Our target is the C-terminal domain-containing microcin J25-processing protein McjB from Caldicellulosiruptor: MIMGIFYILVLYKFANLQKVVEYIKRKSKKNKELTDIIQVAEKCCKIIDNNFIFEKLKLTCLKRSLILFYLCSNYKGKVSLVIGFRCEKTENHKKILGHAWIEIDDIPMFERGNVQQIYKKAYIYTI

Our starting design is a 63-residue minibinder: MKVVPGFEDEPLLVKKDGKWRRFNKIVVDPDNIYFVGVKEDGTEEVLTESLMNFPEIEIRIED

This is the structural model for those sequences.
Amino acid sequence: MIMGIFYILVLYKFANLQKVVEYIKRKSKKNKELTDIIQVAEKCCKIIDNNFIFEKLKLTCLKRSLILFYLCSNYKGKVSLVIGFRCEKTENHKKILGHAWIEIDDIPMFERGNVQQIYKKAYIYTI
Amino acid sequence: MKVVPGFEDEPLLVKKDGKWRRFNKIVVDPDNIYFVGVKEDGTEEVLTESLMNFPEIEIRIED
């Protein structure tokens, strides 16, 4: 588990996104129930979503989502990696923000907001 | 390739090497994000970035 996460982050550094997600798909066993997956993923979020750890590991929403995608990849149902974009108006300009998250059975997981409602999906990869 | 919805023809500014560059469209494929625009001579200009770098790319809509 921990060694697999490390390998994903190394592969991320030296390969493209397609290779990373296809590696995860090849390693997925599709043999776990939803409750098993959620328990593992929630423990991971408590650790990596700590501000010190998040900054020390130089995580981004994409790296976070790839870790969670890997941890949930053994779920027997549908798991998707999603990237979306939205426009945000600031006082002086409009900026475009990207966000990455995972969906389990088409439901966004481990997110604080309604990401499906505020981001326009540009990329979806499903196992 | 997929044009990102809502960004088919927008006045975009993308920060590259400390400078803001002008584009009109965002296109995505499984590996890359492309910013597409038209140069002064009428030819297409494309800035290609790895999709994995998207959290670090600064993008604005020009006012």

The site on the target combines a helical region around Tyr12 to Gln18, a patch around Thr60 to Leu62, and strands carrying Ile83, Phe85, Lys94 to Ala100 and Lys120 to Tyr123. The binder meets it mostly through loops and its fifth strand. Every structure and outcome here is a model's prediction, untested by experiment.

## Mutant 1: position 33

We begin with p.Ile33Arg, in the binder's third strand, where isoleucine rests against target Phe85. Our model estimates that this greatly diminishes binding. It finds no reliable placement for the mutant, probably because a long, charged side chain is a poor substitute in this hydrophobic contact.

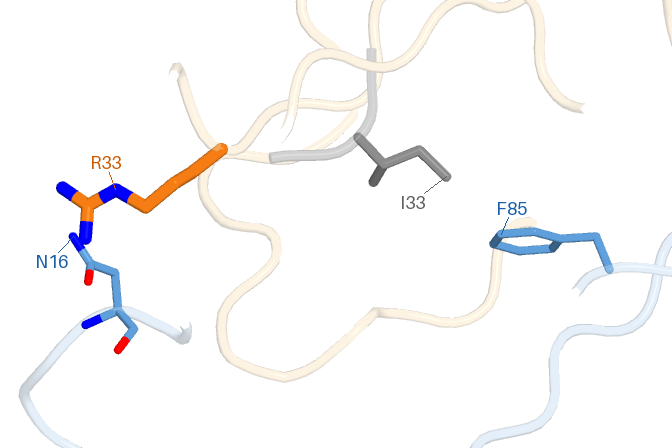
The p.Ile33Arg mutant is laid onto the earlier design's pose near target Asn16 and Phe85, with the old side chain gray, the new one orange and target residues blue. Each close-up shows one of several predicted models, with close polar atoms joined by dashes; the text goes by what most predictions agree on, which may be fewer bonds.

## Mutant 2: positions 2, 26 and 31

Next come p.Lys2Trp, p.Ile26Ser and p.Asp31His. Lys2 grazes target Lys121 and Ala122, strand residue Ile26 grazes Ile96, and loop residue Asp31 touches Asn16 and hydrogen-bonds to the Gln18 backbone. The combination is predicted to weaken binding severely. The complex becomes uncertain, and we cannot divide the blame among the substitutions.

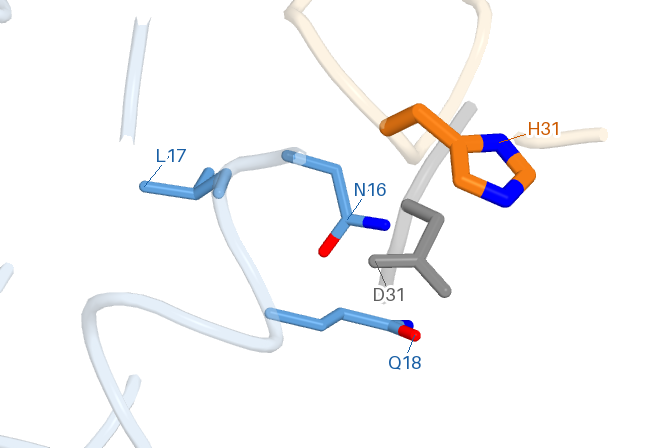
Here p.Asp31His is shown with target Asn16, Leu17 and Gln18.

## Mutant 3: position 61

With p.Ile61Phe we move to the fifth strand, where Ile61 pairs backbone to backbone with target Lys94 and lies against Lys94 and Ile96. This is a large predicted loss for binding, with no dependable bound arrangement. Phenylalanine is still hydrophobic, so its larger, flat shape may be what disturbs the pairing.

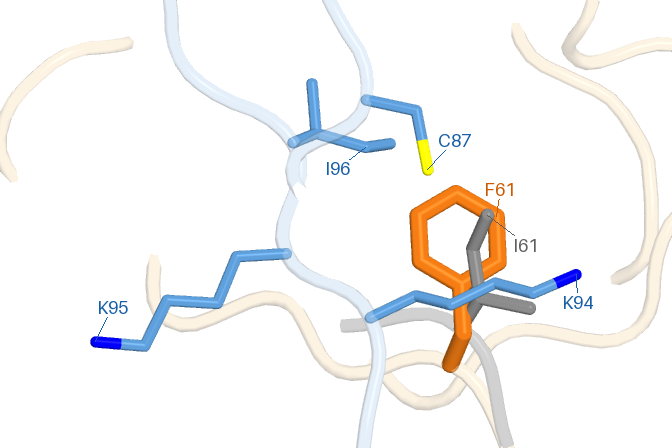
The view shows p.Ile61Phe beside target Cys87, Lys94, Lys95 and Ile96.

## Mutant 4: positions 5 and 61

Now p.Pro5Gln, at a loop residue that brushes target Lys120 and Lys121, joins p.Ile61Trp, at that same contact with Lys94 and Ile96. On a quick computational pass, the pair seems to hurt binding badly. The model cannot settle on a complex. That fits a dislike of aromatic bulk at position 61, though the glutamine may contribute.

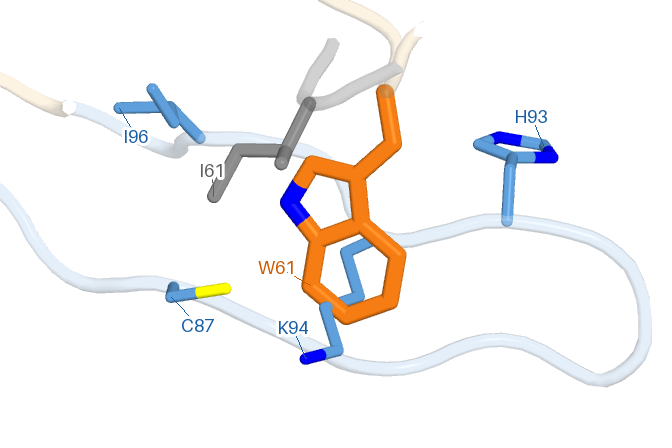
Laid onto the earlier design's pose, p.Ile61Trp appears with target Cys87, His93, Lys94 and Ile96.

## Mutant 5: position 30

The substitution p.Pro30Glu replaces a loop proline in marginal contact with target Leu17, Gln18 and Tyr123. The model says it likely makes a tighter binder than the starting design. Glu30 settles against Gln18, and a longer, polar side chain plausibly suits this polar neighbor; removing proline may also relax the loop. This mutant becomes the current lead.

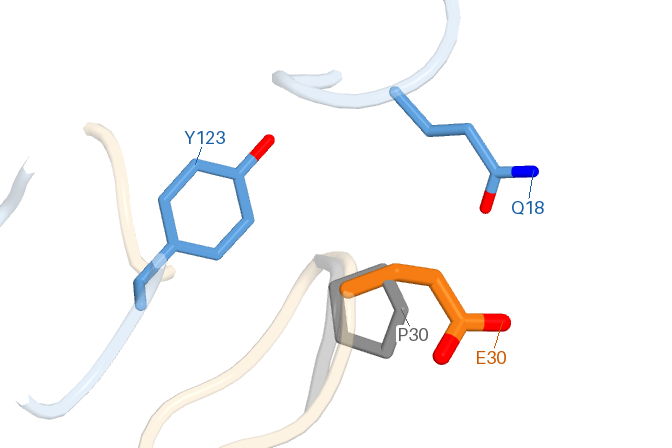
We see p.Pro30Glu with target Gln18 and Tyr123.

## Mutant 6: positions 7, 31 and 51

To the current lead we add p.Phe7His, p.Asp31Glu and p.Leu51Val, all in loops. Phe7 touches target Phe85 and Ile96, Asp31 engages Asn16 and Gln18, and Leu51 nestles among Leu17, Ile83 and Tyr123. What they produce in the model is much weaker binding, without a credible docked structure. A more polar ring and a shorter aliphatic side chain could both erode hydrophobic contact, but no substitution is isolated.

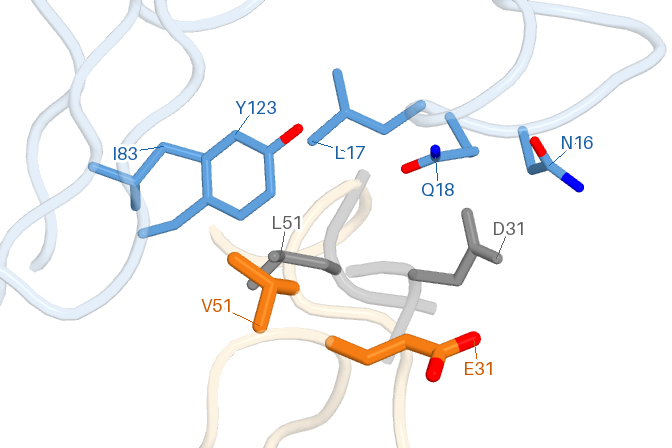
Both p.Leu51Val and p.Asp31Glu are drawn with target Asn16, Leu17, Gln18, Ile83 and Tyr123.

## Mutant 7: position 31

Here p.Asp31His appears alone, replacing the aspartate that touches target Asn16 and bonds to the Gln18 backbone. Our model estimates that it diminishes binding. His31 leans on Gln18 but keeps neither original interaction, suggesting that the ring fits this spot awkwardly.

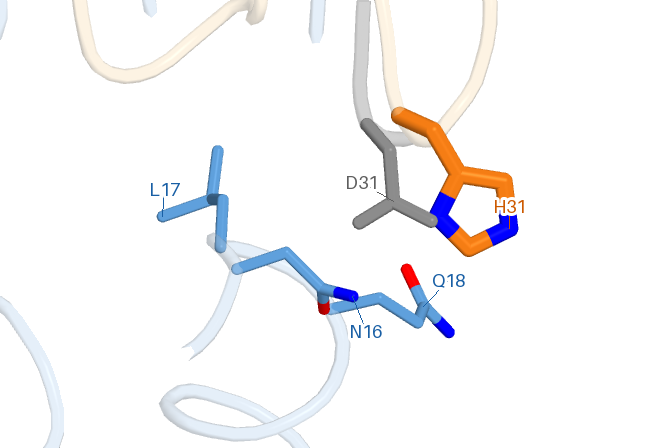
The single substitution p.Asp31His is shown near target Asn16, Leu17 and Gln18.

## Mutant 8: position 60

Back in the fifth strand, p.Arg60Thr replaces an arginine lying against target His93. It is predicted to weaken binding sharply, leaving the binder's position unresolved. Threonine generally suits strands, so the likelier problem is the loss of arginine's reach or charge.

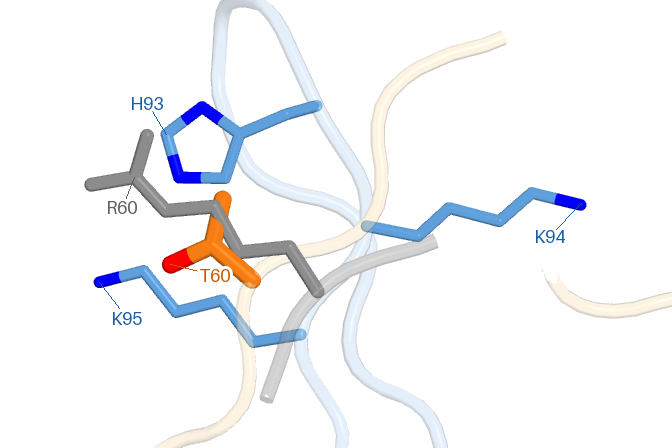
This view places p.Arg60Thr beside target His93, Lys94 and Lys95.

## Mutant 9: position 60

With p.Arg60Ser, we replace the same partner of target His93 with serine. This too is a large predicted loss for binding, and no trustworthy complex emerges. Both short, neutral replacements fare poorly, which supports a need for length or charge without telling us which.

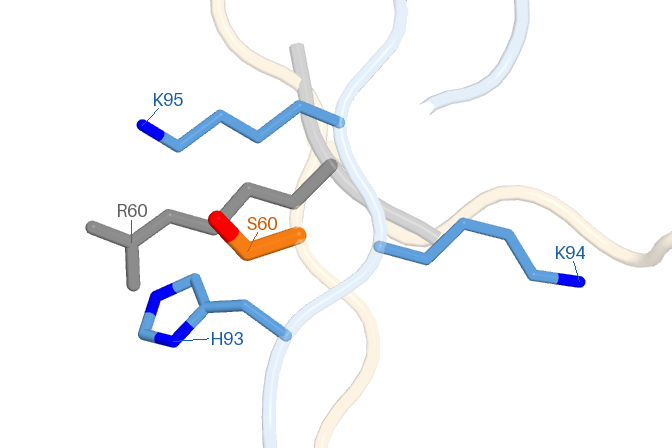
Target His93, Lys94 and Lys95 accompany p.Arg60Ser.

## Mutant 10: position 54

Next is p.Phe54Ile. This loop phenylalanine sits in a pocket formed by target Cys61, Leu62, Ile83, Phe85, Gly98, His99 and Ala100. At a first look, the substitution seems to hurt predicted binding greatly. The model has no firm placement for it, presumably because isoleucine cannot fill the space that the ring occupies.

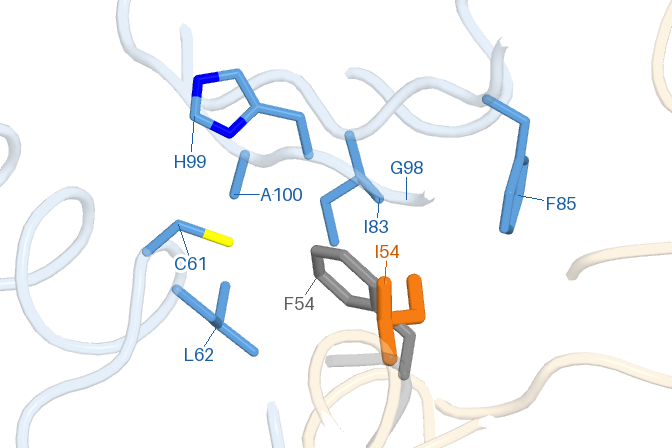
Here p.Phe54Ile is drawn among target Cys61, Leu62, Ile83, Phe85, Gly98, His99 and Ala100.

## Mutant 11: position 59

The substitution p.Ile59Val trims a fifth-strand residue that touches target Ile96 and pairs with its backbone. By prediction, it likely makes a looser binder than the current lead. Val59 keeps both interactions, but binder Leu51 loses target Ile83 and binder Pro55 loses target Thr60. The smaller side chain may subtly shift how the neighboring loop sits.

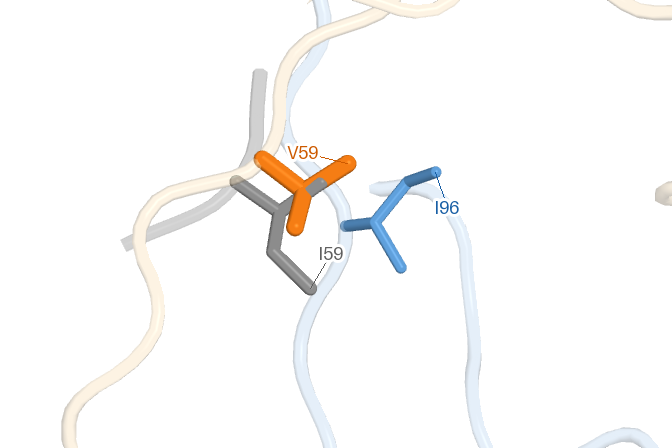
We see p.Ile59Val against target Ile96.

## Mutant 12: positions 31 and 52

Now we combine p.Asp31Lys and p.Met52Lys. Asp31 has its contacts with target Asn16 and Gln18. Loop residue Met52 touches Tyr12, Asn16, Leu17 and Leu62, and its backbone hydrogen-bonds to Tyr12. What the pair produces is tighter predicted binding, and it becomes the current lead.

Lys31 keeps Asn16 but gives up the bond to Gln18. Lys52 retains the Tyr12 interactions, sheds methionine's other contacts, and adds hydrogen bonds to the backbone of Tyr12, Lys13 and Ala15. Binder Phe7 also picks up target Arg86. Lysine's positive tip may be capping the carbonyls at the end of a target helix, although the gain belongs to the pair.

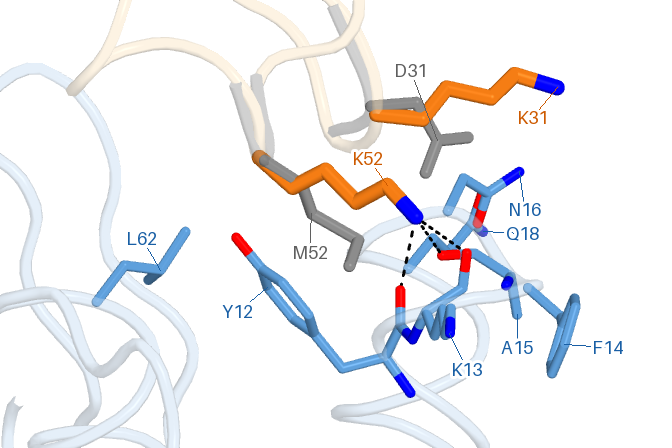
Both p.Met52Lys and p.Asp31Lys appear with target Tyr12, Lys13, Phe14, Ala15, Asn16, Gln18 and Leu62.

## Mutant 13: position 7

With p.Phe7Leu we alter a ring that now touches target Phe85, Arg86 and Ile96. Our model estimates a steep fall in binding and cannot place the binder with assurance. Leucine preserves hydrophobicity, so the ring's breadth probably matters, a reading compatible with the earlier mutant carrying the smaller histidine.

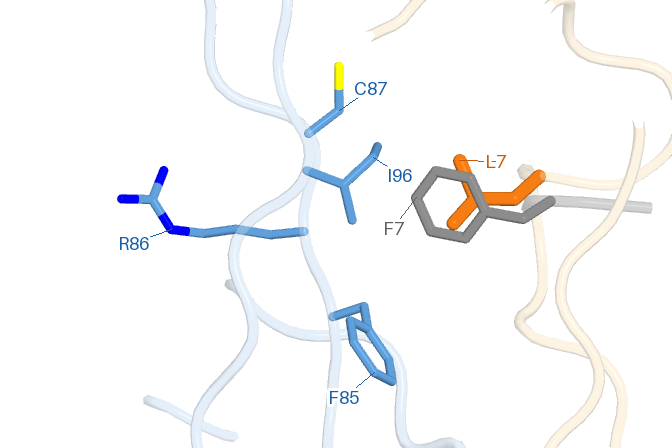
The view shows p.Phe7Leu with target Phe85, Arg86, Cys87 and Ile96.

## Mutant 14: positions 11, 24 and 55

This mutant carries p.Pro11Val, p.Asn24Arg and p.Pro55Glu. Pro11, in a loop, and Asn24, in the second strand, have no lasting target contact, while loop residue Pro55 touches target Thr60. The set is predicted to improve binding and becomes the current lead.

Glu55 hydrogen-bonds to Thr60 and touches Cys61, while Val11 and Arg24 still make no steady contact. Elsewhere, binder Pro5 gains target Lys120, Phe7 loses Phe85 and Arg86, and Lys52 loses its bond to Lys13. The new hydrogen bond is an appealing explanation, but the other substitutions could act through the binder's fold.

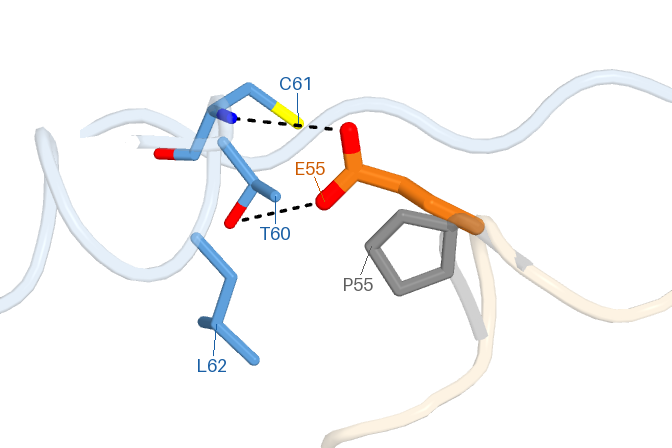
Here p.Pro55Glu is shown beside target Thr60, Cys61 and Leu62.

## Mutant 15: position 54

We apply p.Phe54Ile to this new background, where the ring occupies the same target pocket. It is again a large predicted loss for binding. This time we can see contacts: Ile54 reaches only Ile83 and Gly98, leaving Cys61, Leu62, Phe85, His99 and Ala100 behind. Binder Val28 gains target Tyr123, but that apparently cannot offset an underfilled pocket.

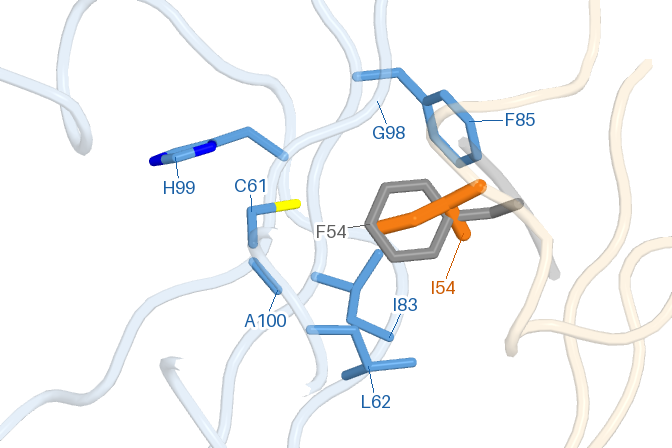
Target Cys61, Leu62, Ile83, Phe85, Gly98, His99 and Ala100 surround p.Phe54Ile.

## Mutant 16: positions 30, 31 and 52

Together, p.Glu30Pro, p.Lys31Asp and p.Lys52Met restore starting residues. In the current lead, Glu30 touches target Gln18, Lys31 touches Asn16, and Lys52 bonds to the Tyr12 and Ala15 backbone. A quick pass through the model suggests that the reversal hurts binding.

Pro30 still touches Gln18, Asp31 recovers its hydrogen bond, and Met52 regains Asn16, Leu17 and Leu62 while losing lysine's bonds to the target backbone. Those bonds may be worth more than the recovered contacts, but we are testing the substitutions as a group.

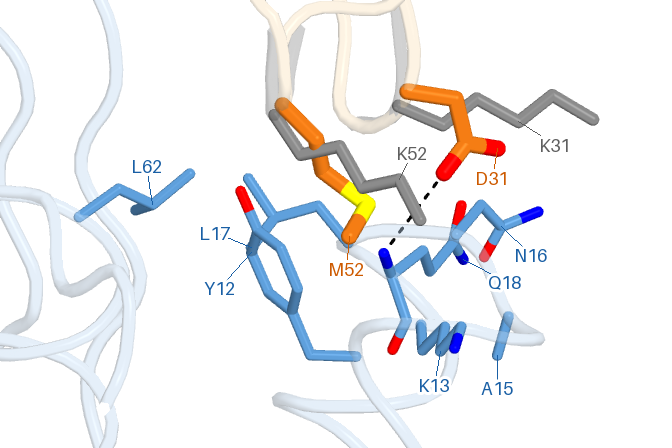
Both p.Lys52Met and p.Lys31Asp are drawn with target Tyr12, Lys13, Ala15, Asn16, Leu17, Gln18 and Leu62.

## Mutant 17: position 31

The substitution p.Lys31Ser shortens the side chain resting against target Asn16. In the model, it likely makes the binder neither tighter nor looser, so the current lead stays. Ser31 touches Asn16 and hydrogen-bonds to it and to the Gln18 backbone, while binder Lys52 gains Asn16, Leu17 and Leu62. Extra contacts bring no evident benefit here, and a positive charge at position 31 appears dispensable.

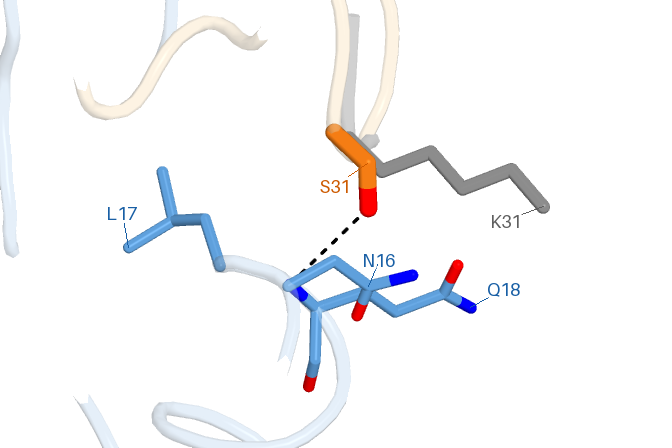
We see p.Lys31Ser with target Asn16, Leu17 and Gln18.

## The resulting design

The best design overall is mutant 14, which accumulates p.Pro11Val, p.Asn24Arg, p.Pro30Glu, p.Asp31Lys, p.Met52Lys and p.Pro55Glu. It is predicted to bind far better than the starting design, with a confidently modelled interface.

Its sequence is: MKVVPGFEDEVLLVKKDGKWRRFRKIVVDEKNIYFVGVKEDGTEEVLTESLKNFEEIEIRIED

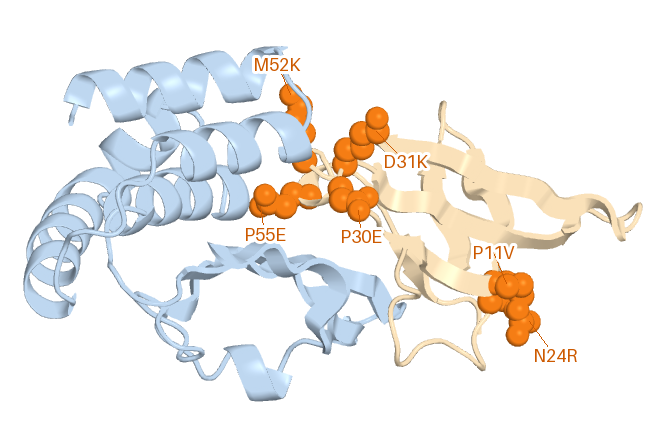
The whole final complex has the target in pale blue and the binder in pale orange, with side chains that differ from the start as orange spheres.

So what does this target want? The predictions favor a closely fitted hydrophobic center: binder Phe54 filling the pocket between target Leu62, Phe85 and Ala100, Phe7 against Ile96, and Ile33 against Phe85. They also favor Ile59 and Ile61 in the strand that pairs with target Ile96 and Lys94, and Arg60 reaching His93. Leu51 contributes hydrophobic contact too, though it is never varied alone.

Around that center, the predictions favor long polar side chains: Glu30 beside target Gln18, Lys52 bonding to the backbone at Tyr12 and Ala15, and Glu55 bonding to Thr60. Only Glu30 shows its benefit in isolation. Position 31 accepts lysine or serine.

They argue against aliphatic replacements for the rings at 7 and 54, arginine at 33, histidine at 31, shortening 59 or 60, and aromatic bulk at 61.